Substitutions in a Nanobody Directed at the Protein TusB of Candidatus Erwinia haradaeae

The target is the protein TusB from Candidatus Erwinia haradaeae, of which the chain studied here may be a single domain. TusB belongs to a sulfur relay that serves the modification of transfer RNA.

Target sequence: MLHTISRSPFYCDFPAILRLMSAGDDVLLLEDGVLSAIQGAETLKGLLNIMISLYILKEDLIARGLLIYISPQAQVISYDGFIELKIQHAQQISW

The binder is a nanobody, a single antibody domain that reaches its target mainly through three loops, CDR1, CDR2 and CDR3. Residues are numbered sequentially along each chain.

Starting binder sequence: QVQLVESGGGLVQPGRSLRLSCAASGYRLYIFGNAWYRQAPGKQRELVASIDTLGSTNYADSVKGRFTISRDNGKNTVYLQMNSLKPEDTAVYYCNVNNGKYWGQGTQVTVSS

Computed backbone of the complex, before any changes:
């Protein structure tokens, strides 16, 4: 399953979102959701503990000046990568 | 759908060089991170080199300074240049895409006198 998170961790119930994820799910951070993967963030620790594959949209990092602050444990992808993830998954949840 | 085909393996003498290639079909290699792994008989598969979508590279300590990973987006191919080969480098080398989601079949590298 593909989870897309577009909301900032400061404006959503991030722990509740994590509880609905399963090991082997793909998680893509978009828009303000990219803030959840800043190096050292508690939200990043939560994501990494679930054994999911973590992706972050490059365009949204560049737009926010955050590219150099992102953990190397997440995979930064372009919009082409976003399309490929959507092709790989029949079921998707937006947060 | 996605296929990864490794080539360039073989039998070589210590100190020589080989260049491994991993050609992809069914998608573009730049979309996700790429890596080379190797597995010697009786050992676990280990990371050798990786290159992420931003071009940043990482190497196992045992190969730093001798091996170089690179990617040619025009040819949709990732390479491993292996210089100063040692008997300890003998293994099956595997191409990997997207952090373990896609694997090639492997190419044998044997370094022996």
């Amino acid at each position: 399953m593909l989870h897309t998170i577009s909301r900032s961790p400061f404006y959503c119930d991030f722990p509740a979102i994590l509880r609905l994820m399963s090991a082997g799910d793909d998680v893509l951070l978009l828009e303000d959701g990219v803030l959840s993967a800043i190096q050292g963030a508690e939200t990043l620790k939560g994501l990494l503990n679930i054994m999911i594959s973590l992706y972050i949209l490059k365009e949204d990092l560049i737009a926010r000046g955050l590219l150099i602050y992102i953990s190397p444990q997440a995979q930064v992808i372009s919009y082409d990568g976003f399309i490929e993830l959507k092709i790989q998954h029949a079921q998707q949840i937006s947060w | 759908q996605v296929q990864l085909v490794e080539s360039g393996g073989g039998l070589v003498q210590p100190g020589r060089s080989l260049r491994l290639s991993c050609a992809a079909s069914g998608y573009r290699l730049y979309i996700f991170g790429n890596a080379w792994y190797r597995q010697a008989p009786g050992k676990q598969r280990e990371l050798v080199a990786s290159i992420d979508t931003l071009g940043s590279t990482n190497y196992a300590d045992s190969v730093k300074g001798r091996f170089t990973i690179s990617r040619d987006n025009g040819k949709n191919t990732v390479y491993l240049q292996m210089n100063s080969l040692k008997p300890e480098d003998t293994a099956v080398y595997y191409c990997n895409v997207n952090n373990g989601k896609y694997w090639g079949q492997g190419t044998q590298v044997t370094v022996s006198s």

The starting design addresses a site built from strand residues (D26, Y55, Q75, V76 and I77 of the target) and one face of a helix (D80, E84, L85 and Q88 of the target). The site is mixed in character: it offers acidic groups, polar side chains, and a greasy patch around Y55, I77 and L85. In CDR1 of the binder, Y30 hydrogen-bonds to D80, I31 lies against D80, F32 sits on the greasy patch, and the backbone of G33 hydrogen-bonds to Q75. T53 in CDR2 hydrogen-bonds to the backbone of V76. In CDR3, N98 engages Y55 and Q75, K101 forms a salt bridge with D26, and Y102 hydrogen-bonds to Q88.

All structures, and the direction of every change in binding, are computed predictions that no measurement has confirmed. Each step below is compared with the working design, the best predicted binder up to that point.

Step 1. Three substitutions are made together: Y to G at position 30 and I to L at position 31, both in CDR1, and N to D at position 98 in CDR3. In the starting design Y30 hydrogen-bonds to target D80, I31 rests against D80, and N98 both hydrogen-bonds to Y55 and Q75 and packs against Y55. When the three substitutions are modelled, the complex with the target is stabilized, and they are carried forward. G30 has no lasting contact, while L31 now reaches G81 and E84 as well as D80. D98 keeps the contacts of N98, R28 gains a salt bridge with D80, and K101 adds a hydrogen bond to Y55. The extra charge pairing and packing may outweigh the lost tyrosine contact, but the separate contributions cannot be told apart.

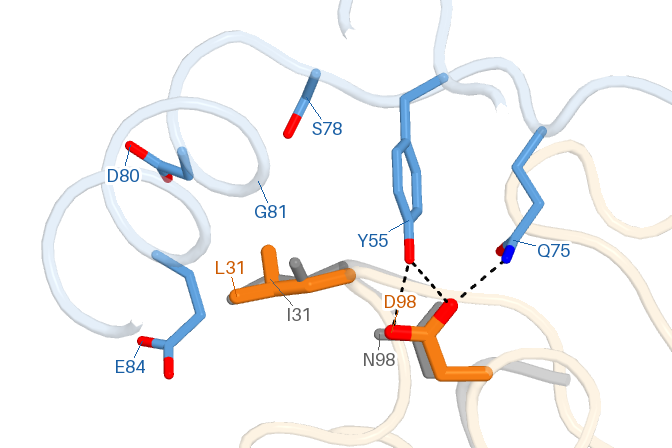
Close-up of I31L and N98D, with the old side chains in gray, the new ones in orange and target residues Y55, Q75, S78, D80, G81 and E84 in blue. Dashes in these pictures mark polar contacts in a single prediction; the text counts only contacts that most of the models share.

Step 2. The substitution is N to T at position 34, at the end of CDR1. N34 makes no lasting contact with the target. With T34, the predicted association of the binder with the target seems to hold, and the working design stays as it was. T34 makes no lasting contact either, so one small polar side chain replaces another away from the interface.

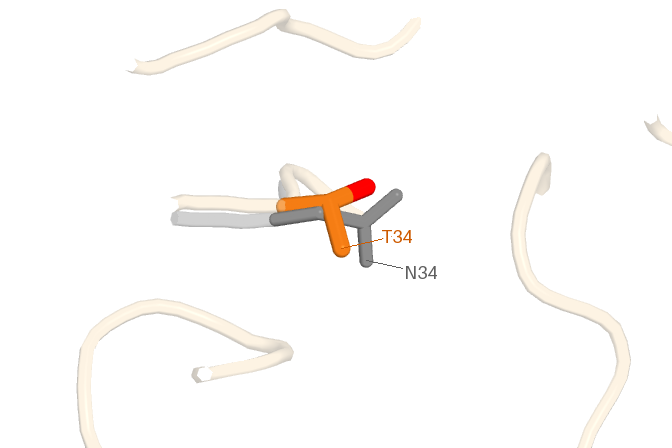
Close-up of N34T, where no target residue is close enough to be drawn.

Step 3. Three substitutions are combined: Y to F at position 27 in CDR1, and K to S at position 101 and Y to P at position 102 in CDR3. Y27 and Y102 make only marginal contact with target Q88, whereas K101 holds a salt bridge with D26 and a hydrogen bond to Y55. The combination is predicted to be strongly unfavorable for binding, and it is not carried forward. The model offers no reliable placement of this variant, so its new contacts cannot be described. Serine carries no charge to pair with D26, which is a plausible contributor, though the three changes are not separated here.

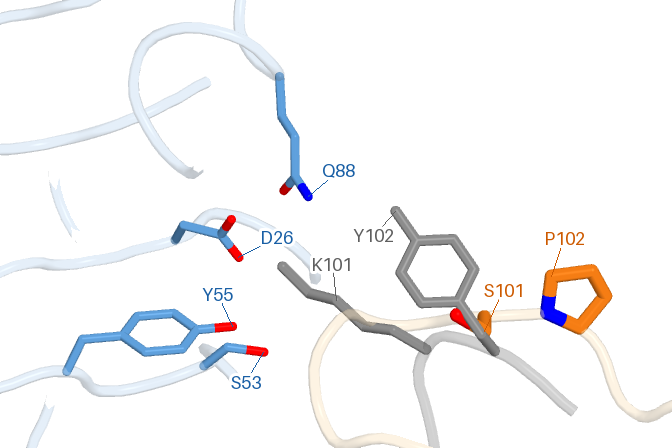
Close-up of K101S and Y102P laid onto the earlier design's pose, with target residues D26, S53, Y55 and Q88.

Step 4. The substitution is G to E at position 33 in CDR1. The backbone of G33 hydrogen-bonds to target Q75. When E33 is modelled, the complex with the target is essentially unaffected, and the working design is retained. The backbone hydrogen bond survives, and the new side chain lies against Q75. Because the original contact belongs to the backbone, it probably depends little on the side chain.

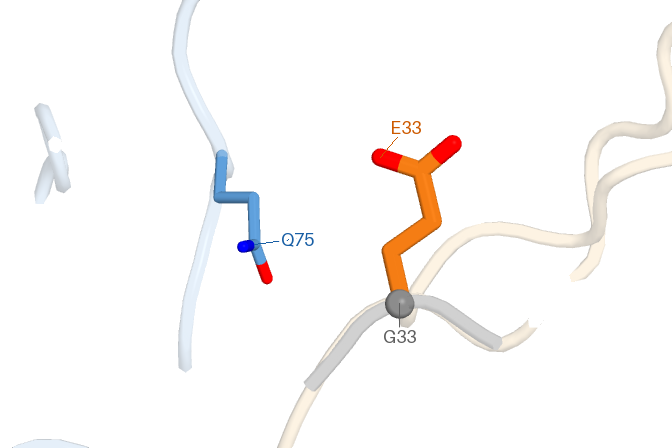
Close-up of G33E, with target residue Q75.

Step 5. Again three substitutions come together: Y to G at position 27, K to S at position 101 and Y to N at position 102. The working design is unchanged, so the residues replaced are the same: two tyrosines that graze target Q88, and the lysine bound to D26 and Y55. With this combination, the predicted association with the target seems to deteriorate greatly, and the working design stands. Once more the variant has no placement that can be trusted. Loss of the positive charge opposite D26 is again a reasonable suspect, but the loss of two aromatic rings could also matter.

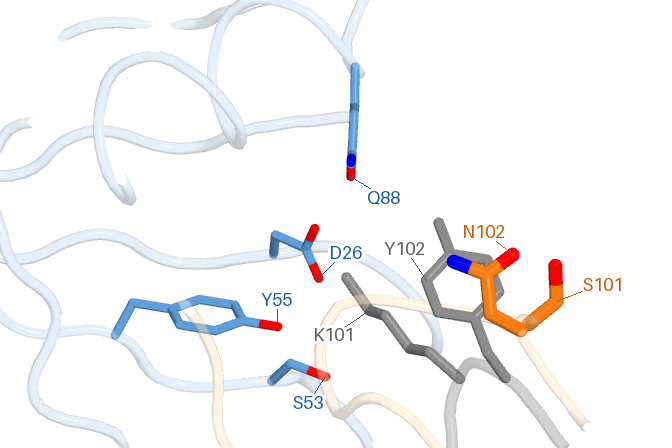
Close-up of K101S and Y102N, with target residues D26, S53, Y55 and Q88.

Step 6. The substitution is D to W at position 98 in CDR3. D98 hydrogen-bonds to target Y55 and Q75 and packs against Y55. W98 is predicted to be unfavorable for binding, and D98 is kept. The tryptophan gains broad packing against Y55, E84, L85 and Q88 and still hydrogen-bonds to Y55, but the bond to Q75 is lost. K101 also loses its salt bridge with D26 and its hydrogen bond to Y55. The added aromatic packing apparently does not repay these polar losses.

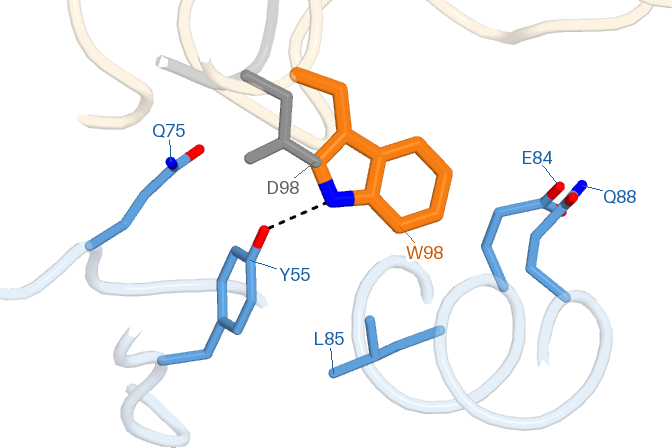
Close-up of D98W, with target residues Y55, Q75, E84, L85 and Q88.

Step 7. The substitution is F to M at position 32 in CDR1. F32 packs against Y55, I77, G81, E84 and L85 of the target, at the center of the greasy patch. When M32 is modelled, the complex is strongly destabilized, and F32 remains. No dependable placement emerges for the variant. Methionine is also hydrophobic, so the likely loss is the flat, rigid aromatic ring rather than greasiness as such.

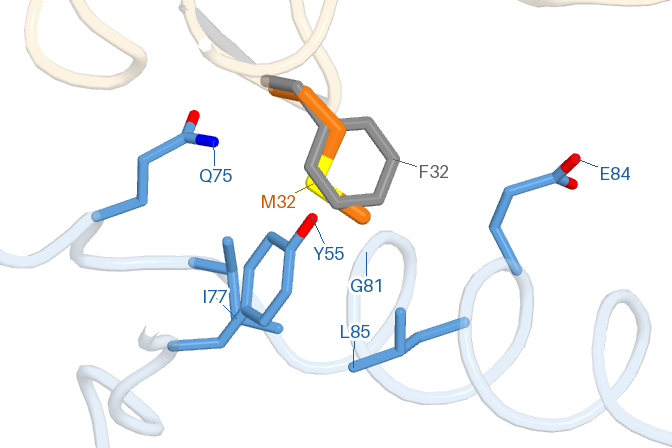
Close-up of F32M, with target residues Y55, Q75, I77, G81, E84 and L85.

Step 8. The substitution is G to N at position 26, at the start of CDR1. G26 has no lasting contact with the target. With N26, the predicted association seems to improve, and N26 joins the working design. The backbone of N26 now hydrogen-bonds to target Q88. This added bond may account for the gain, although it is not made by the asparagine side chain itself.

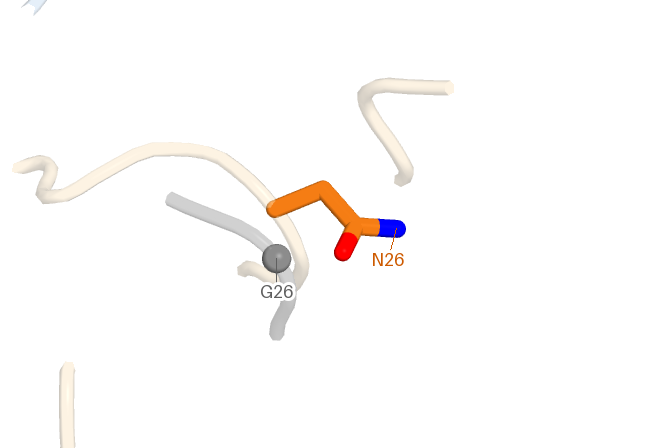
Close-up of G26N, where no target residue is close enough to be drawn.

Step 9. The substitution is G to T at position 33. As before, the backbone of G33 hydrogen-bonds to target Q75. T33 is predicted to be neutral for binding, and G33 is retained. The backbone bond persists and the threonine side chain packs against Q75. Like the glutamate tried earlier, it adds a contact without a predicted benefit, which suggests that packing here is worth little.

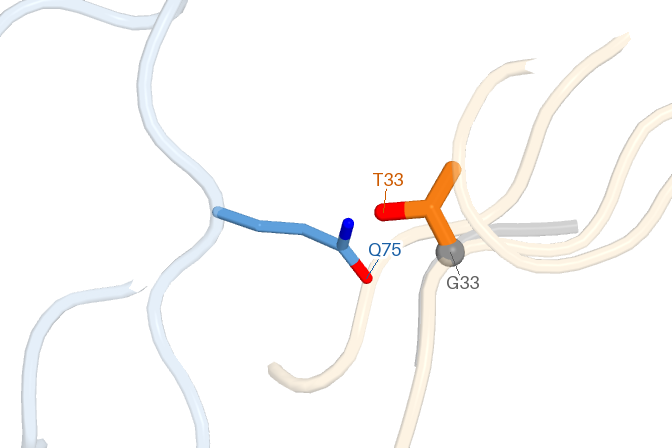
Close-up of G33T, with target residue Q75.

Step 10. The substitution is Y to F at position 27, now on its own. In the current working design Y27 packs against target E84 and Q88. When F27 is modelled, the complex is essentially unaffected, and Y27 stays. F27 keeps its contact with E84 but not with Q88, while L54 in CDR2 comes to rest against L67. The two residues differ only by a hydroxyl group, which therefore seems dispensable.

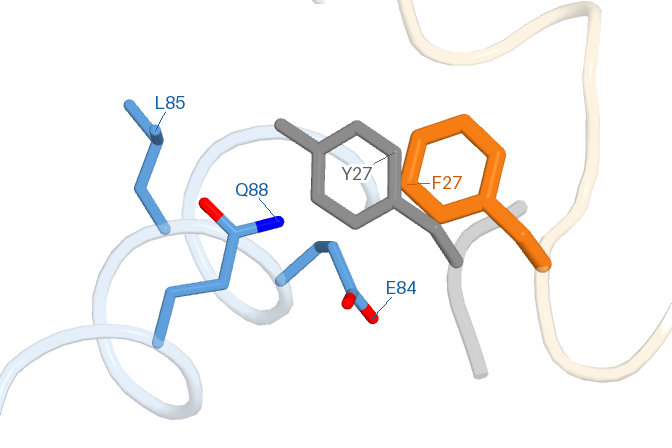
Close-up of Y27F, with target residues E84, L85 and Q88.

Step 11. The substitution is N to D at position 99 in CDR3. N99 makes only slight contact with target Q75. With D99, the predicted association seems to deteriorate greatly, and N99 is kept. The variant has no trustworthy placement, and so small an original contact does not explain so large an effect. One possibility is that another negative charge is unwelcome near a site that already holds several acidic residues.

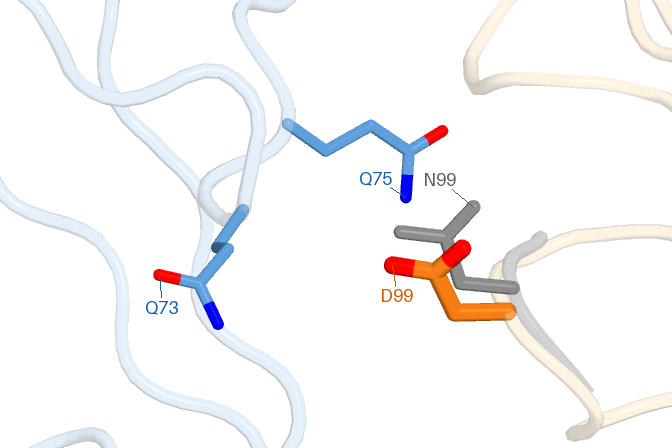
Close-up of N99D laid onto the earlier design's pose, with target residues Q73 and Q75.

Step 12. The substitution is F to N at position 32. F32 packs against Y55, Q75, I77, G81, E84 and L85 of the target. N32 is predicted to be strongly unfavorable for binding, and F32 is kept. The binder settles in a different pose, in which N32 hydrogen-bonds to Q75 and to the backbone of V76. These polar contacts evidently do not replace the packing, as expected for a small polar side chain set against a greasy patch.

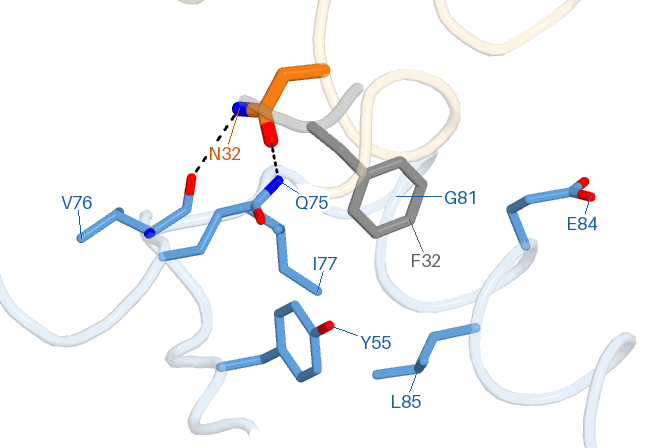
Close-up of F32N, with target residues Y55, Q75, V76, I77, G81, E84 and L85.

Step 13. Three substitutions are made in CDR3: D to N at position 98, N to T at position 99 and K to S at position 101. D98 binds Y55 and Q75 of the target, N99 touches Q75 slightly, and K101 pairs with D26 and hydrogen-bonds to Y55. When the three are modelled together, the complex is strongly destabilized, and none is carried forward. N98 keeps Y55 but loses Q75, T99 and S101 have no lasting contact, and L54 packs against V76. The missing lysine charge is the clearest loss, though its share cannot be isolated.

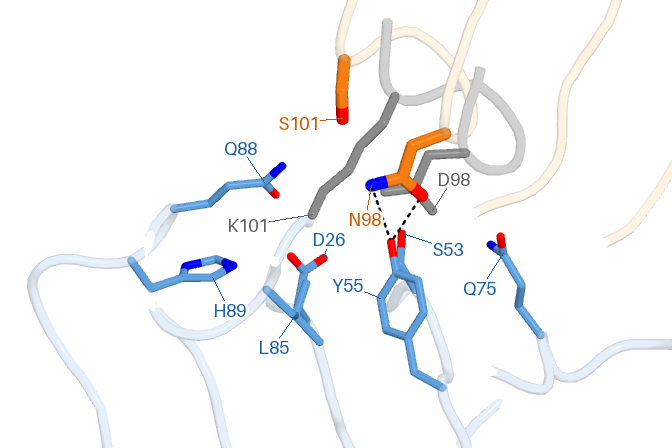
Close-up of D98N and K101S, with target residues D26, S53, Y55, Q75, L85, Q88 and H89.

Step 14. The substitution is T to I at position 57 in CDR2. T57 has no lasting contact with the target. With I57, the predicted association seems to improve, and I57 enters the working design. I57 does not touch the target either. The only new contact is T53 packing against Q75, which may reflect a small shift in CDR2 but does not fully explain the gain.

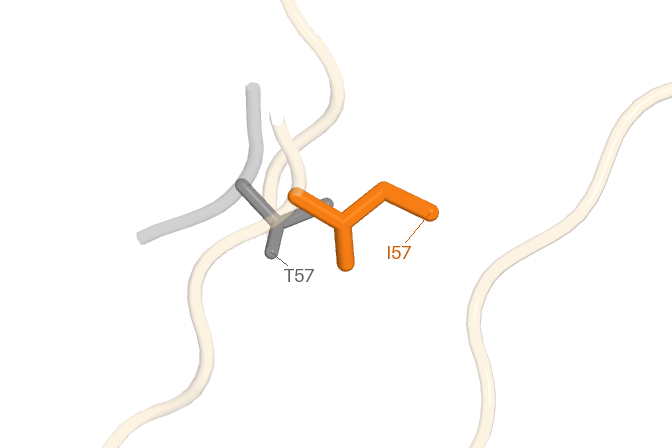
Close-up of T57I, where no target residue is close enough to be drawn.

Step 15. Three substitutions are combined: N to R at position 26, F to W at position 32 and D to S at position 98. The backbone of N26 hydrogen-bonds to target Q88, F32 fills the greasy patch, and D98 binds Y55 and Q75. The combination is predicted to be strongly unfavorable for binding, and the working design stands. R26 has no lasting contact, W32 keeps most of the packing but not that with Q75, and S98 retains only a hydrogen bond to Y55. Y27 and the backbone of R28 also let go of the helix. The broad loss of contacts fits the outcome, but no single substitution can be blamed.

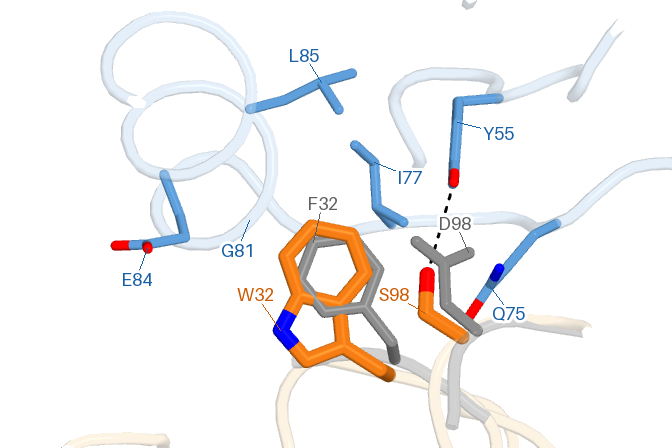
Close-up of F32W and D98S, with target residues Y55, Q75, I77, G81, E84 and L85.

Step 16. Three substitutions are made together: N to T at position 34, T to S at position 53 and D to N at position 98. N34 is away from the target, T53 packs against Q75 and V76 and hydrogen-bonds to the backbone of V76, and D98 binds Y55 and Q75. When they are modelled together, the complex is strongly destabilized, and the working design is retained. S53 keeps its hydrogen bond but not its packing, and N98 keeps the contacts of D98. N99 gains packing against Q75, while N26, Y27 and R28 lose contacts with E84 or Q88. Serine lacks the methyl group of threonine, which may explain the lost packing at position 53, but not clearly the size of the effect.

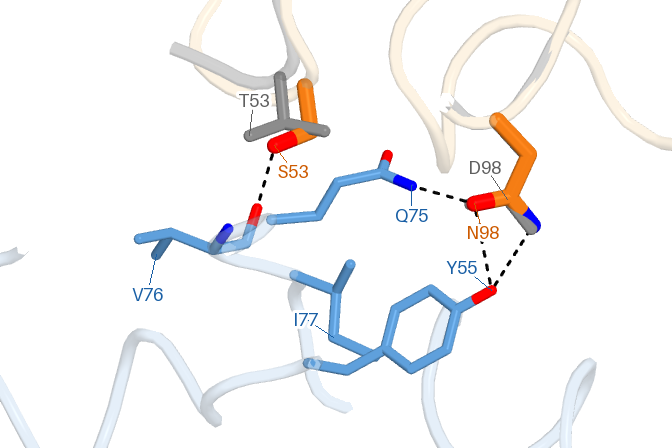
Close-up of D98N and T53S, with target residues Y55, Q75, V76 and I77.

Step 17. The substitution is N to T at position 26. The backbone of N26 hydrogen-bonds to target Q88. With T26, the predicted association seems to deteriorate, and N26 is kept. T26 has no lasting contact, R28 exchanges its contacts with E84 for a salt bridge with D80, and F32 no longer packs against Q75. N99 gains packing against Q75, and Y102 a hydrogen bond to Q88. The loss of the backbone bond at position 26 is a likely factor, since its appearance accompanied the earlier predicted gain.

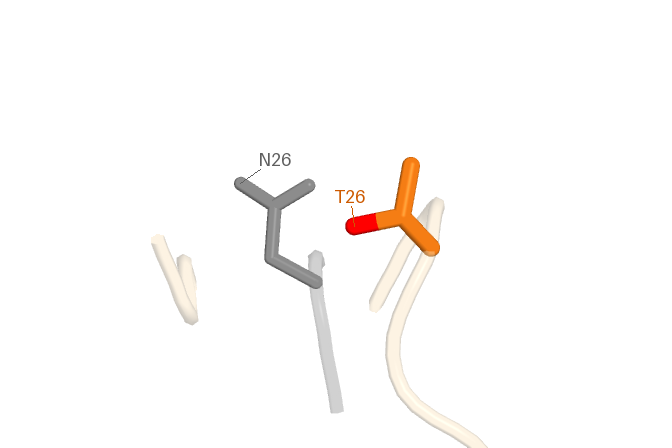
Close-up of N26T, where no target residue is close enough to be drawn.

The best design of the series is therefore the working design reached at step 14, which carries N26, G30, L31, I57 and D98. It is predicted to bind far better than the starting design, and its modelled interface merits moderate confidence.

Final binder sequence: QVQLVESGGGLVQPGRSLRLSCAASNYRLGLFGNAWYRQAPGKQRELVASIDTLGSINYADSVKGRFTISRDNGKNTVYLQMNSLKPEDTAVYYCNVDNGKYWGQGTQVTVSS

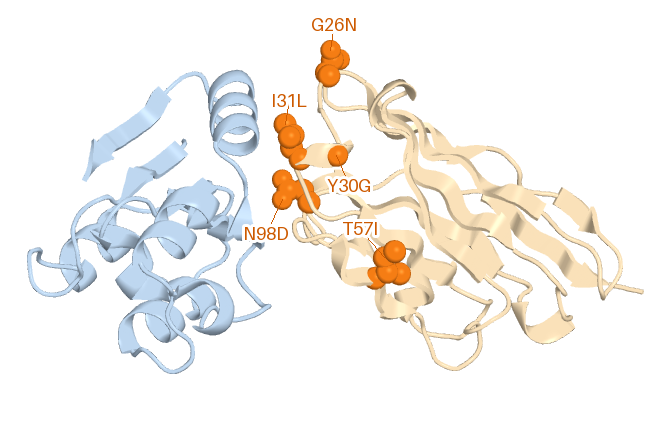
The whole final complex, with the target in pale blue, the binder in pale orange and the side chains that differ from the start as orange spheres.

Taken together, the predictions favor a binder that sets an aromatic ring on the greasy patch of this target and surrounds it with well-placed polar and charged contacts. Position 32 carries the center of the interface and calls for phenylalanine: methionine and asparagine each fail badly alone, while tryptophan is tried only in company. Position 101 appears to need a positive charge facing target D26. Every combination that removes the lysine is predicted to be far worse, although its removal is never tested alone.

At position 98 the predictions favor a compact polar side chain that reaches Y55 and Q75. Tryptophan is worse on its own, but the preference for aspartate over asparagine or serine rests on combined changes. Position 26 favors asparagine, whose backbone contacts Q88; threonine is worse. Position 57 favors isoleucine over threonine for reasons the contacts leave largely open, and the merits of G30 and L31 remain entangled.

Positions 33 and 34 tolerate the single changes tried, as position 27 tolerates phenylalanine, so they offer room for adjustment but little evident gain. What the predictions advise against is a negative charge at position 99, a polar or flexible side chain at position 32, and bulk at position 98 that costs K101 its partners.